# Reading the Phe28 Face of Ribosomal Protein uL18

## The site

Let's start with one residue: Phe28, an aromatic side chain on a strand of the target. Lys29 is its neighbor in sequence, Tyr35 adds a second ring on the next strand, and Arg9 and Arg24 bring positive charge to the same region. A binder here has to deal with grease and charge together.

The target is the bacterial large ribosomal subunit protein uL18, which helps hold 5S rRNA in the ribosome. Our binder is a minibinder of 72 residues. Every structure here is computed, not measured, and so is every verdict on whether an edit helps, hurts or changes nothing.

Target sequence: MATARDRKRKKIRAKISGTSTRPRLSVFKSNTAIYAQLIDDEKASTLVSASGSDAGKVGQEIAKKAIAKKINKIVFDRGGYIYTGKILALAEGARKAGLKF

Starting binder sequence: GHYVKVDEISKGTYVLLYRDEEGQEHILKFYYNKDYIKFFRNTSKKIAREAIRAFKRFLRKKGKSAKKIKVQ

Modelled complex:
């Protein structure tokens, strides 16, 4: 029987890693904004970023910035969030703007 | 570089939107208490140092002490 703590530990140990050519799309939200960035985990650096109150627009913006840098494919990292409203809207916006994941 | 936005998303947990000298924006999530900062992801030493300096400027603007802060 898995407890809530066991589920959290399994999420934390899930391995998602980005590179310069297939970076990790990292997403998190606060009460006021949703934040997205493409991370090169090998360099521990941000390639592009976007934030705002409208998740779909943030998704579109991060995708446009990525494509301008010749980045088309990414690994999506939900950051332990449930795939719901704003996270889904961000992902859909990014896909519509051309990111592949 | 300079901070663009600092958002405390929960008690002690901050998001710093930092613009470096090349115009690249970085989004850094970290825990802060008076003694240390702990970043939620691996962060290059250069960016971490710059982010801490920018966060100290934010603290001074709020009238708070900006003492030496250790990275954990």
């Amino acid at each position: 029987m898995a407890t809530a703590r066991d589920r959290k530990r399994k999420k934390i140990r899930a391995k998602i890693s980005g590179t310069s050519t297939r970076p990790r799309l990292s997403v998190f939200k606060s009460n006021t904004a949703i934040y997205a960035q493409l991370i090169d985990d090998e360099k521990a650096s941000t390639l592009v970023s976007a934030s705002g109150s409208d998740a779909g627009k943030v998704g579109q913006e991060i995708a446009k910035k990525a494509i301008a840098k010749k980045i088309n494919k990414i690994v999506f990292d939900r950051g332990g969030y449930i795939y719901t409203g704003k996270i889904l809207a961000l992902a859909e916006g990014a896909r519509k703007a051309g990111l592949k994941f | 570089g300079h901070y663009v936005k600092v958002d405390e998303i929960s008690k002690g947990t901050y998001v710093l939107l930092y613009r470096d000298e090349e115009g690249q924006e970085h989004i850094l999530k970290f825990y802060y208490n008076k003694d240390y900062i702990k970043f939620f992801r691996n962060t290059s030493k250069k960016i971490a140092r710059e982010a801490i300096r920018a966060f100290k400027r934010f603290l001074r603007k709020k009238g708070k002490s900006a003492k030496k802060i250790k990275v954990q």

The starting binder has no reliably modelled pose, so at first we have no contacts to read.

## Binder strands 1, 3 and 4

The first variant carries three edits: K5W on strand 1, Q24M on strand 3 and R41Q on strand 4. It comes out behind the parent in the prediction, so the starting design stays the parent. Together the edits swap two positive charges and one polar side chain for an aromatic, a greasy and a neutral one. Neither model places the binder reliably, so the contacts cannot tell us why.

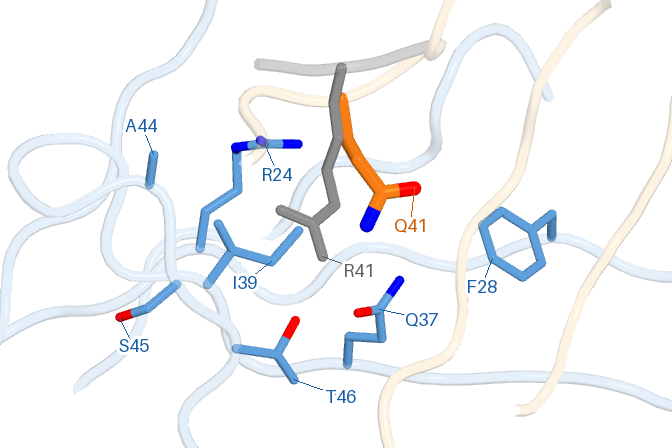
Close-up of R41Q, with the old side chain in gray, the new one in orange, and target residues Arg24, Phe28, Gln37, Ile39, Ala44, Ser45 and Thr46 in blue. Here and below, any dashes link polar atoms that lie close in one sampled model; only those that persist from model to model count as bonds in the text.

## The loop at position 43

Next comes a single edit in the binder's loop, T43F. Predicted affinity is far higher, and this variant becomes the parent. We can now read a pose: Phe43 makes light contact with the target's Gln37, Ile39, Ala44 and Thr46. Phenylalanine is much larger and greasier than threonine, so the likely gain is extra surface against that patch, though the contacts are thin for so large an effect.

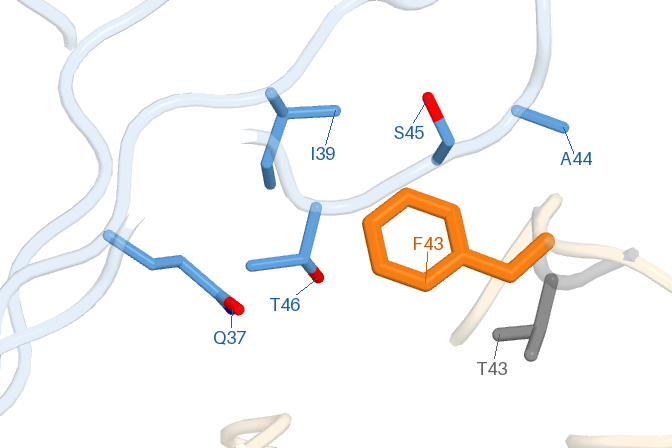
Close-up of T43F beside target residues Gln37, Ile39, Ala44, Ser45 and Thr46.

## Strands 1 and 2 against Phe28 and Tyr35

With Phe43 in place, we try I9L, V15M and Q24K together. The variant is a far poorer predicted binder, and the parent stays. In the parent, Ile9 lies against Lys29 and Ser30, Val15 against Phe28 and Tyr35, and Gln24 brushes the stretch from Thr46 to Ser49. None of the replacements has a dependable pose. Leu9 and Met15 are still greasy, so lost greasiness is not an obvious culprit there, and we can't divide the blame among the three.

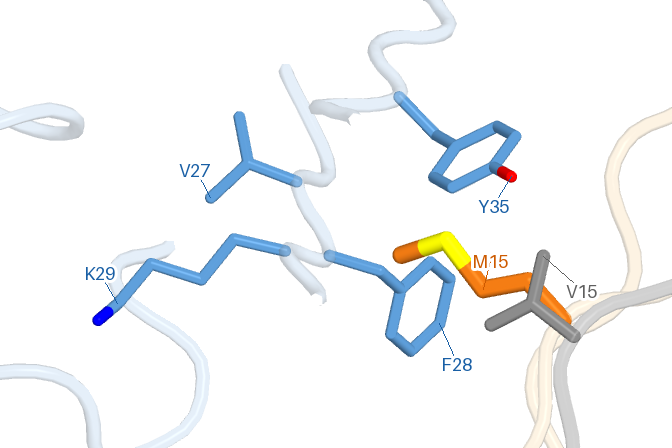
Close-up of V15M, the variant laid onto the parent's pose, with target residues Val27, Phe28, Lys29 and Tyr35.

Now I9F, V15S and F43H, again as a set. This too falls far behind in the prediction, and the parent is kept. Ile9 and Val15 give up the same neighbors as before, while Phe43 gives up its light touch on Gln37, Ile39, Ala44 and Thr46. Serine is small and polar, which probably suits the rings of Phe28 and Tyr35 less well than valine, but three edits moved at once.

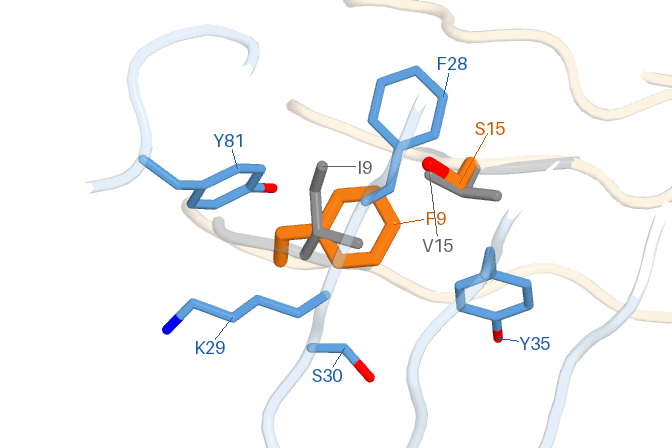
Close-up of I9F and V15S, the variant laid onto the parent's pose, with target residues Phe28, Lys29, Ser30, Tyr35 and Tyr81.

The following variant combines D7E on strand 1, H26Y on strand 3 and F43V in the loop. The combination is predicted to be severely damaging, so we carry nothing forward. In the parent, Asp7 hydrogen-bonds to Ser30 and Tyr35 and rests against Tyr35, while His26 hydrogen-bonds to Thr46. Glutamate keeps the charge of aspartate but is longer, which may upset a close fit. That is only one candidate among three.

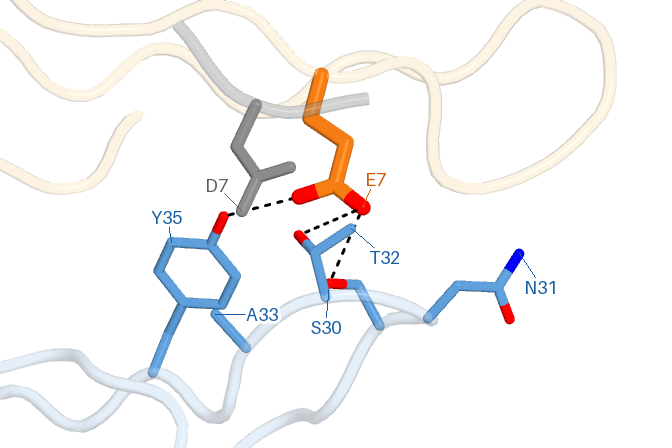
Close-up of D7E, with target residues Ser30, Asn31, Thr32, Ala33 and Tyr35.

D7E comes back in new company, with Q24L on strand 3 and S44A in the loop. Predicted affinity is again far lower, and the parent holds. Asp7 has the same partners to lose, and Gln24 and Ser44 make only slight contacts, Ser44 with Ala44 of the target. Two poor results now include D7E, which is suggestive, but neither isolates it.

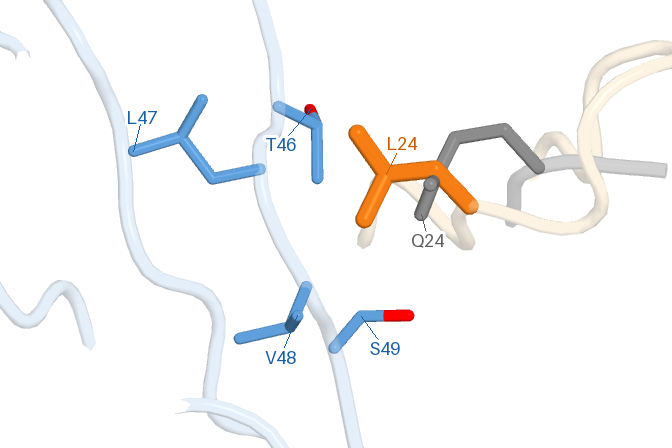
Close-up of Q24L, the variant laid onto the parent's pose, with target residues Thr46, Leu47, Val48 and Ser49.

## The loop beside Ala44

Here is a single edit, N42Y, next door to Phe43. It comes out far behind in the prediction and is dropped. Asn42 does little in the parent, grazing the target's Asp41 and Ala44, so losing asparagine's own contacts hardly accounts for the fall. More likely, the bulky tyrosine disturbs the loop beside Phe43.

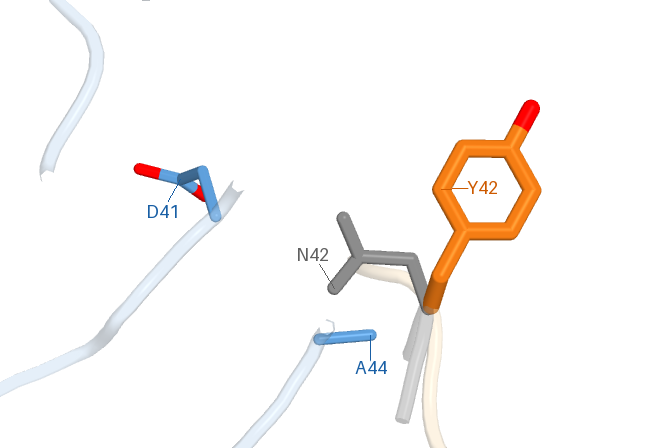
Close-up of N42Y, with target residues Asp41 and Ala44.

F43V now stands alone. The variant is a far poorer predicted binder, and Phe43 remains. Valine is greasy but smaller, and of Phe43's four neighbors it keeps only a light touch on Ala44. Size, and not greasiness alone, seems to count at this position.

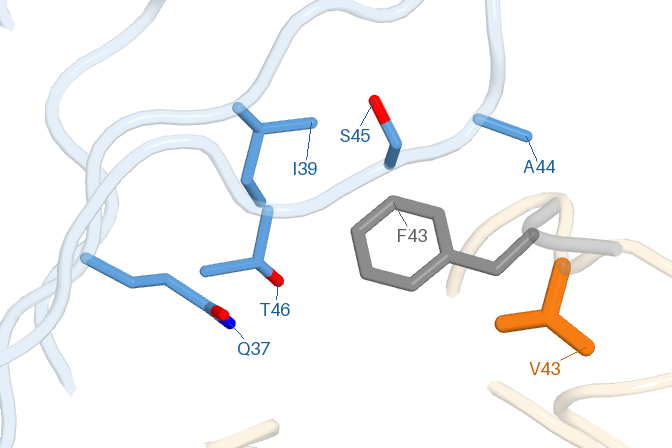
Close-up of F43V, with target residues Gln37, Ile39, Ala44, Ser45 and Thr46.

## The greasy strand positions

The next variant takes E8F, V15Y and I27E together. It is predicted to be strongly damaging, and the parent stays. Glu8 merely grazes Ser30. Ile27 does far more: its side chain lies against Phe28, Tyr35, Ala36 and Gln37, and its backbone hydrogen-bonds to Gln37. A charged glutamate is an unlikely match for that greasy surface, though the other two edits could share the blame.

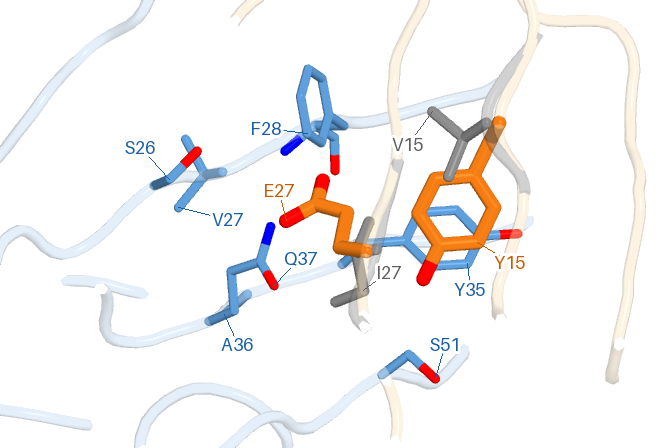
Close-up of I27E and V15Y, the variant laid onto the parent's pose, with target residues Ser26, Val27, Phe28, Tyr35, Ala36, Gln37 and Ser51.

I9L is next, by itself. Predicted affinity drops a long way, so Ile9 is retained. Leucine and isoleucine have the same atoms in a different arrangement, which suggests that side-chain shape matters where Ile9 meets Lys29 and Ser30. Leu9 has no trustworthy pose that would show us how.

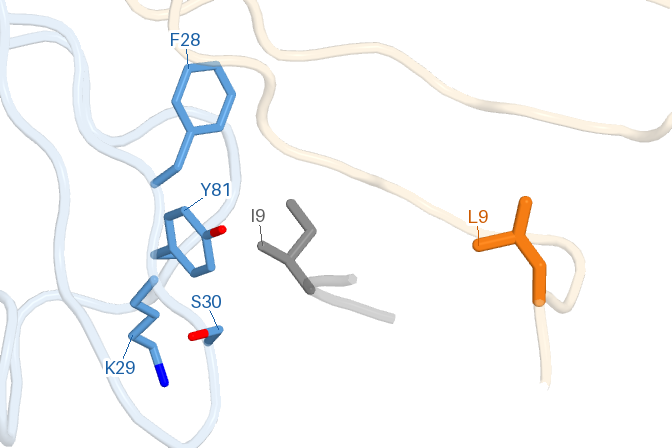
Close-up of I9L, the variant laid onto the parent's pose, with target residues Phe28, Lys29, Ser30 and Tyr81.

Then I27N, also alone. The edit is predicted to be badly damaging, and the parent is unchanged. Asparagine is polar where isoleucine was greasy, and the surface it faces includes Phe28 and Tyr35, so a polarity mismatch is the simplest inference.

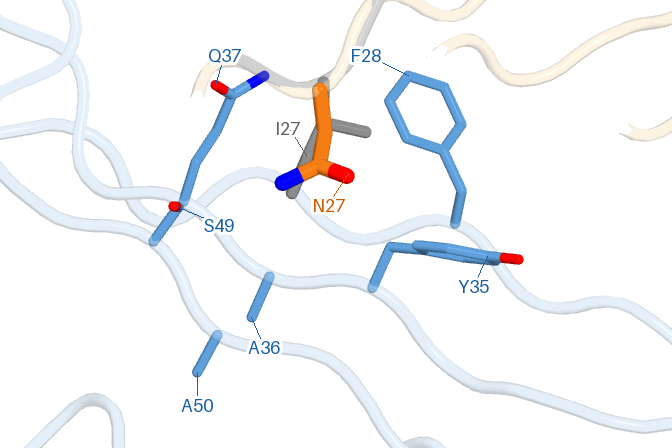
Close-up of I27N, the variant laid onto the parent's pose, with target residues Phe28, Tyr35, Ala36, Gln37, Ser49 and Ala50.

## Strand 3 near Thr46

One edit again: Q24V. This variant comes out ahead in the prediction and becomes the new parent. Val24 itself touches less than Gln24 did, keeping Thr46 and Leu47 but not Val48 or Ser49. The whole pose shifts, however. The binder's Arg41 now hydrogen-bonds to Gln37 and to the backbone of Ala44, and lies against Ile39. In exchange, Lys5 loses its hydrogen bond to Tyr35, and Asp7 loses those to Ser30 and Tyr35. The contacts don't clearly explain the gain.

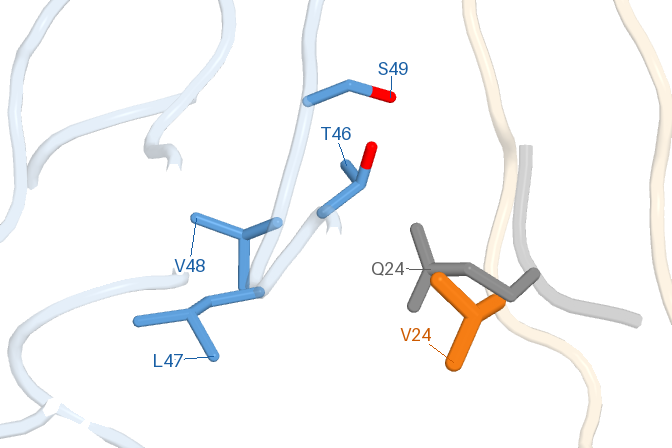
Close-up of Q24V, with target residues Thr46, Leu47, Val48 and Ser49.

## The loop and strand 3 together

On this new parent we test F43T, which restores the starting residue. It is a poorer predicted binder, and Phe43 stays. Thr43 keeps Ala44 but not Thr46, and Arg41 loses its hydrogen bond to the backbone of Ala44. Val24 and His26 do engage Thr46 more fully, so the picture is mixed. The smaller side chain probably costs some surface.

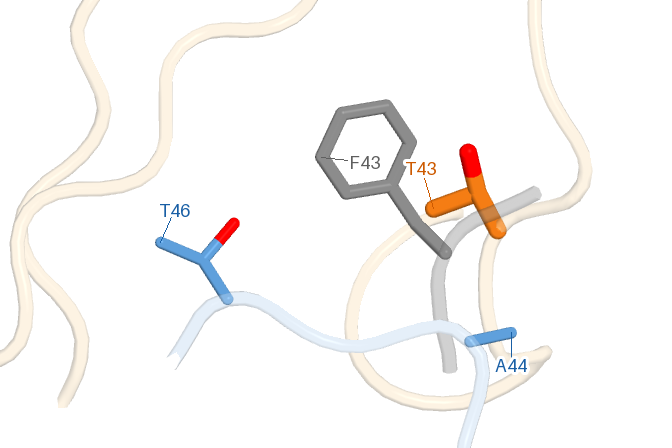
Close-up of F43T, with target residues Ala44 and Thr46.

N42Y also gets a second hearing, with Phe43 still beside it. Again it lands far behind in the prediction and is set aside. Tyr42 does lie against Ala44, more firmly than Asn42 did. But Arg41 loses its hydrogen bond to the backbone of Ala44, and the backbone pairing between the binder's Ser44 and the target's Ala44 goes too. Bulk in the loop is again the likely trouble.

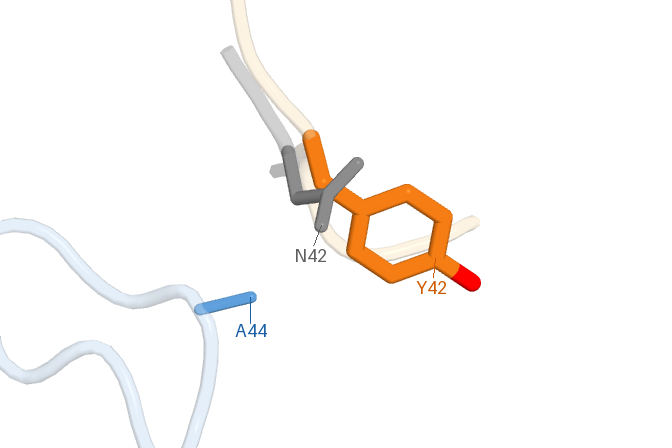
Close-up of N42Y, with target residue Ala44.

Now N42Y and F43T go in together, along with H26I. Predicted affinity is about level with the parent, so the parent is kept. The pose shifts: Tyr42 hydrogen-bonds to Gln37 and Thr46 and rests against Ile39, while Asp7 regains Ser30 and Tyr35. Arg41 gives up its contacts with Gln37, Ile39 and Ala44. Ile26 sits against Thr46. A small Thr43 may leave room for Tyr42, although H26I clouds the reading.

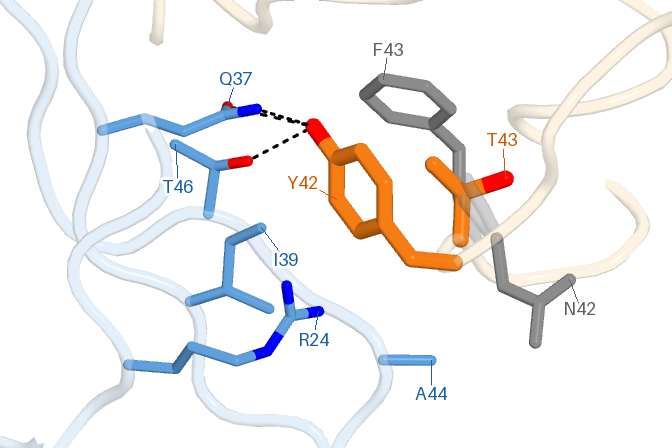
Close-up of N42Y and F43T, with target residues Arg24, Gln37, Ile39, Ala44 and Thr46.

The same loop pair, N42Y and F43T, now joins K29R on strand 3, with His26 left alone. This variant is a better predicted binder than the parent and replaces it. Tyr42 again hydrogen-bonds to Gln37 and Thr46, and lies against Gln37 and Ile39. Arg29 forms a salt bridge with the target's Asp6 and still reaches Phe28, though it stays near the like charge of Arg9. Lys5 and Asp7 recover their hydrogen bonds, while Arg41 again loses its own. Opposite charges plausibly help at Asp6, but no variant separates K29R from the loop pair.

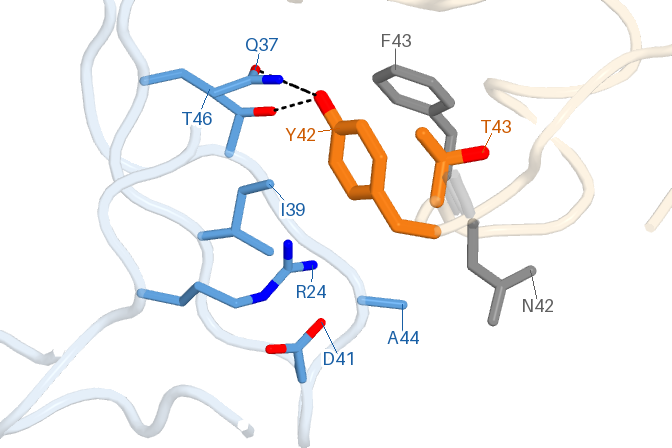
Close-up of N42Y and F43T, with target residues Arg24, Gln37, Ile39, Asp41, Ala44 and Thr46.

That last variant is the best design overall, and it is predicted to be far better than the start. It differs from the starting binder at three positions, Val24, Arg29 and Tyr42; Thr43 is back to the original residue.

Final binder sequence: GHYVKVDEISKGTYVLLYRDEEGVEHILRFYYNKDYIKFFRYTSKKIAREAIRAFKRFLRKKGKSAKKIKVQ

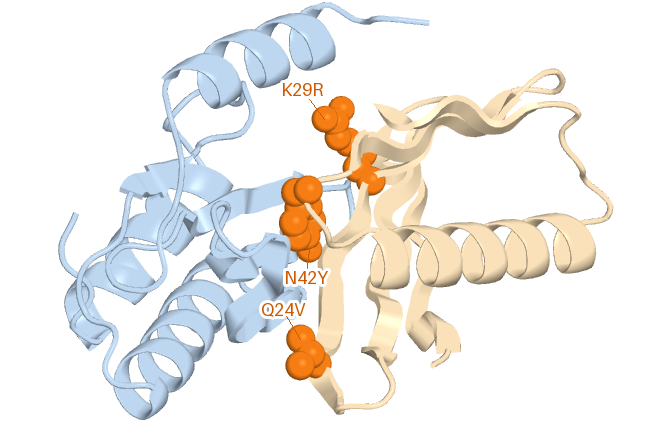
The whole final complex, with the target in pale blue, the binder in pale orange, and the side chains that differ from the start as orange spheres.

## What this target wants from a binder

The predictions favor a greasy center. Isoleucine at 27 faces Phe28 and Tyr35, and asparagine alone is heavily penalized there. Isoleucine at 9 is favored over even leucine. Valine at 15 meets the same two rings, but its replacements were only ever tested in groups.

Around that center, polar partners help define the modelled interface. Asp7 hydrogen-bonds to Ser30 and Tyr35, Lys5 to Tyr35, and His26 to Thr46. Keeping Asp7 looks prudent, though D7E never stood alone. At 24, valine is favored over glutamine; leucine, methionine and lysine appeared only in losing groups. At 29, arginine can pair with Asp6, with its separate benefit unproven.

The loop is best designed as a pair. Phenylalanine at 43 is favored beside Asn42, while tyrosine at 42 is predicted to work only with threonine at 43, and in both such variants another edit came along. What to avoid, then, is a polar or charged side chain at 27, leucine at 9, and two large rings side by side at 42 and 43.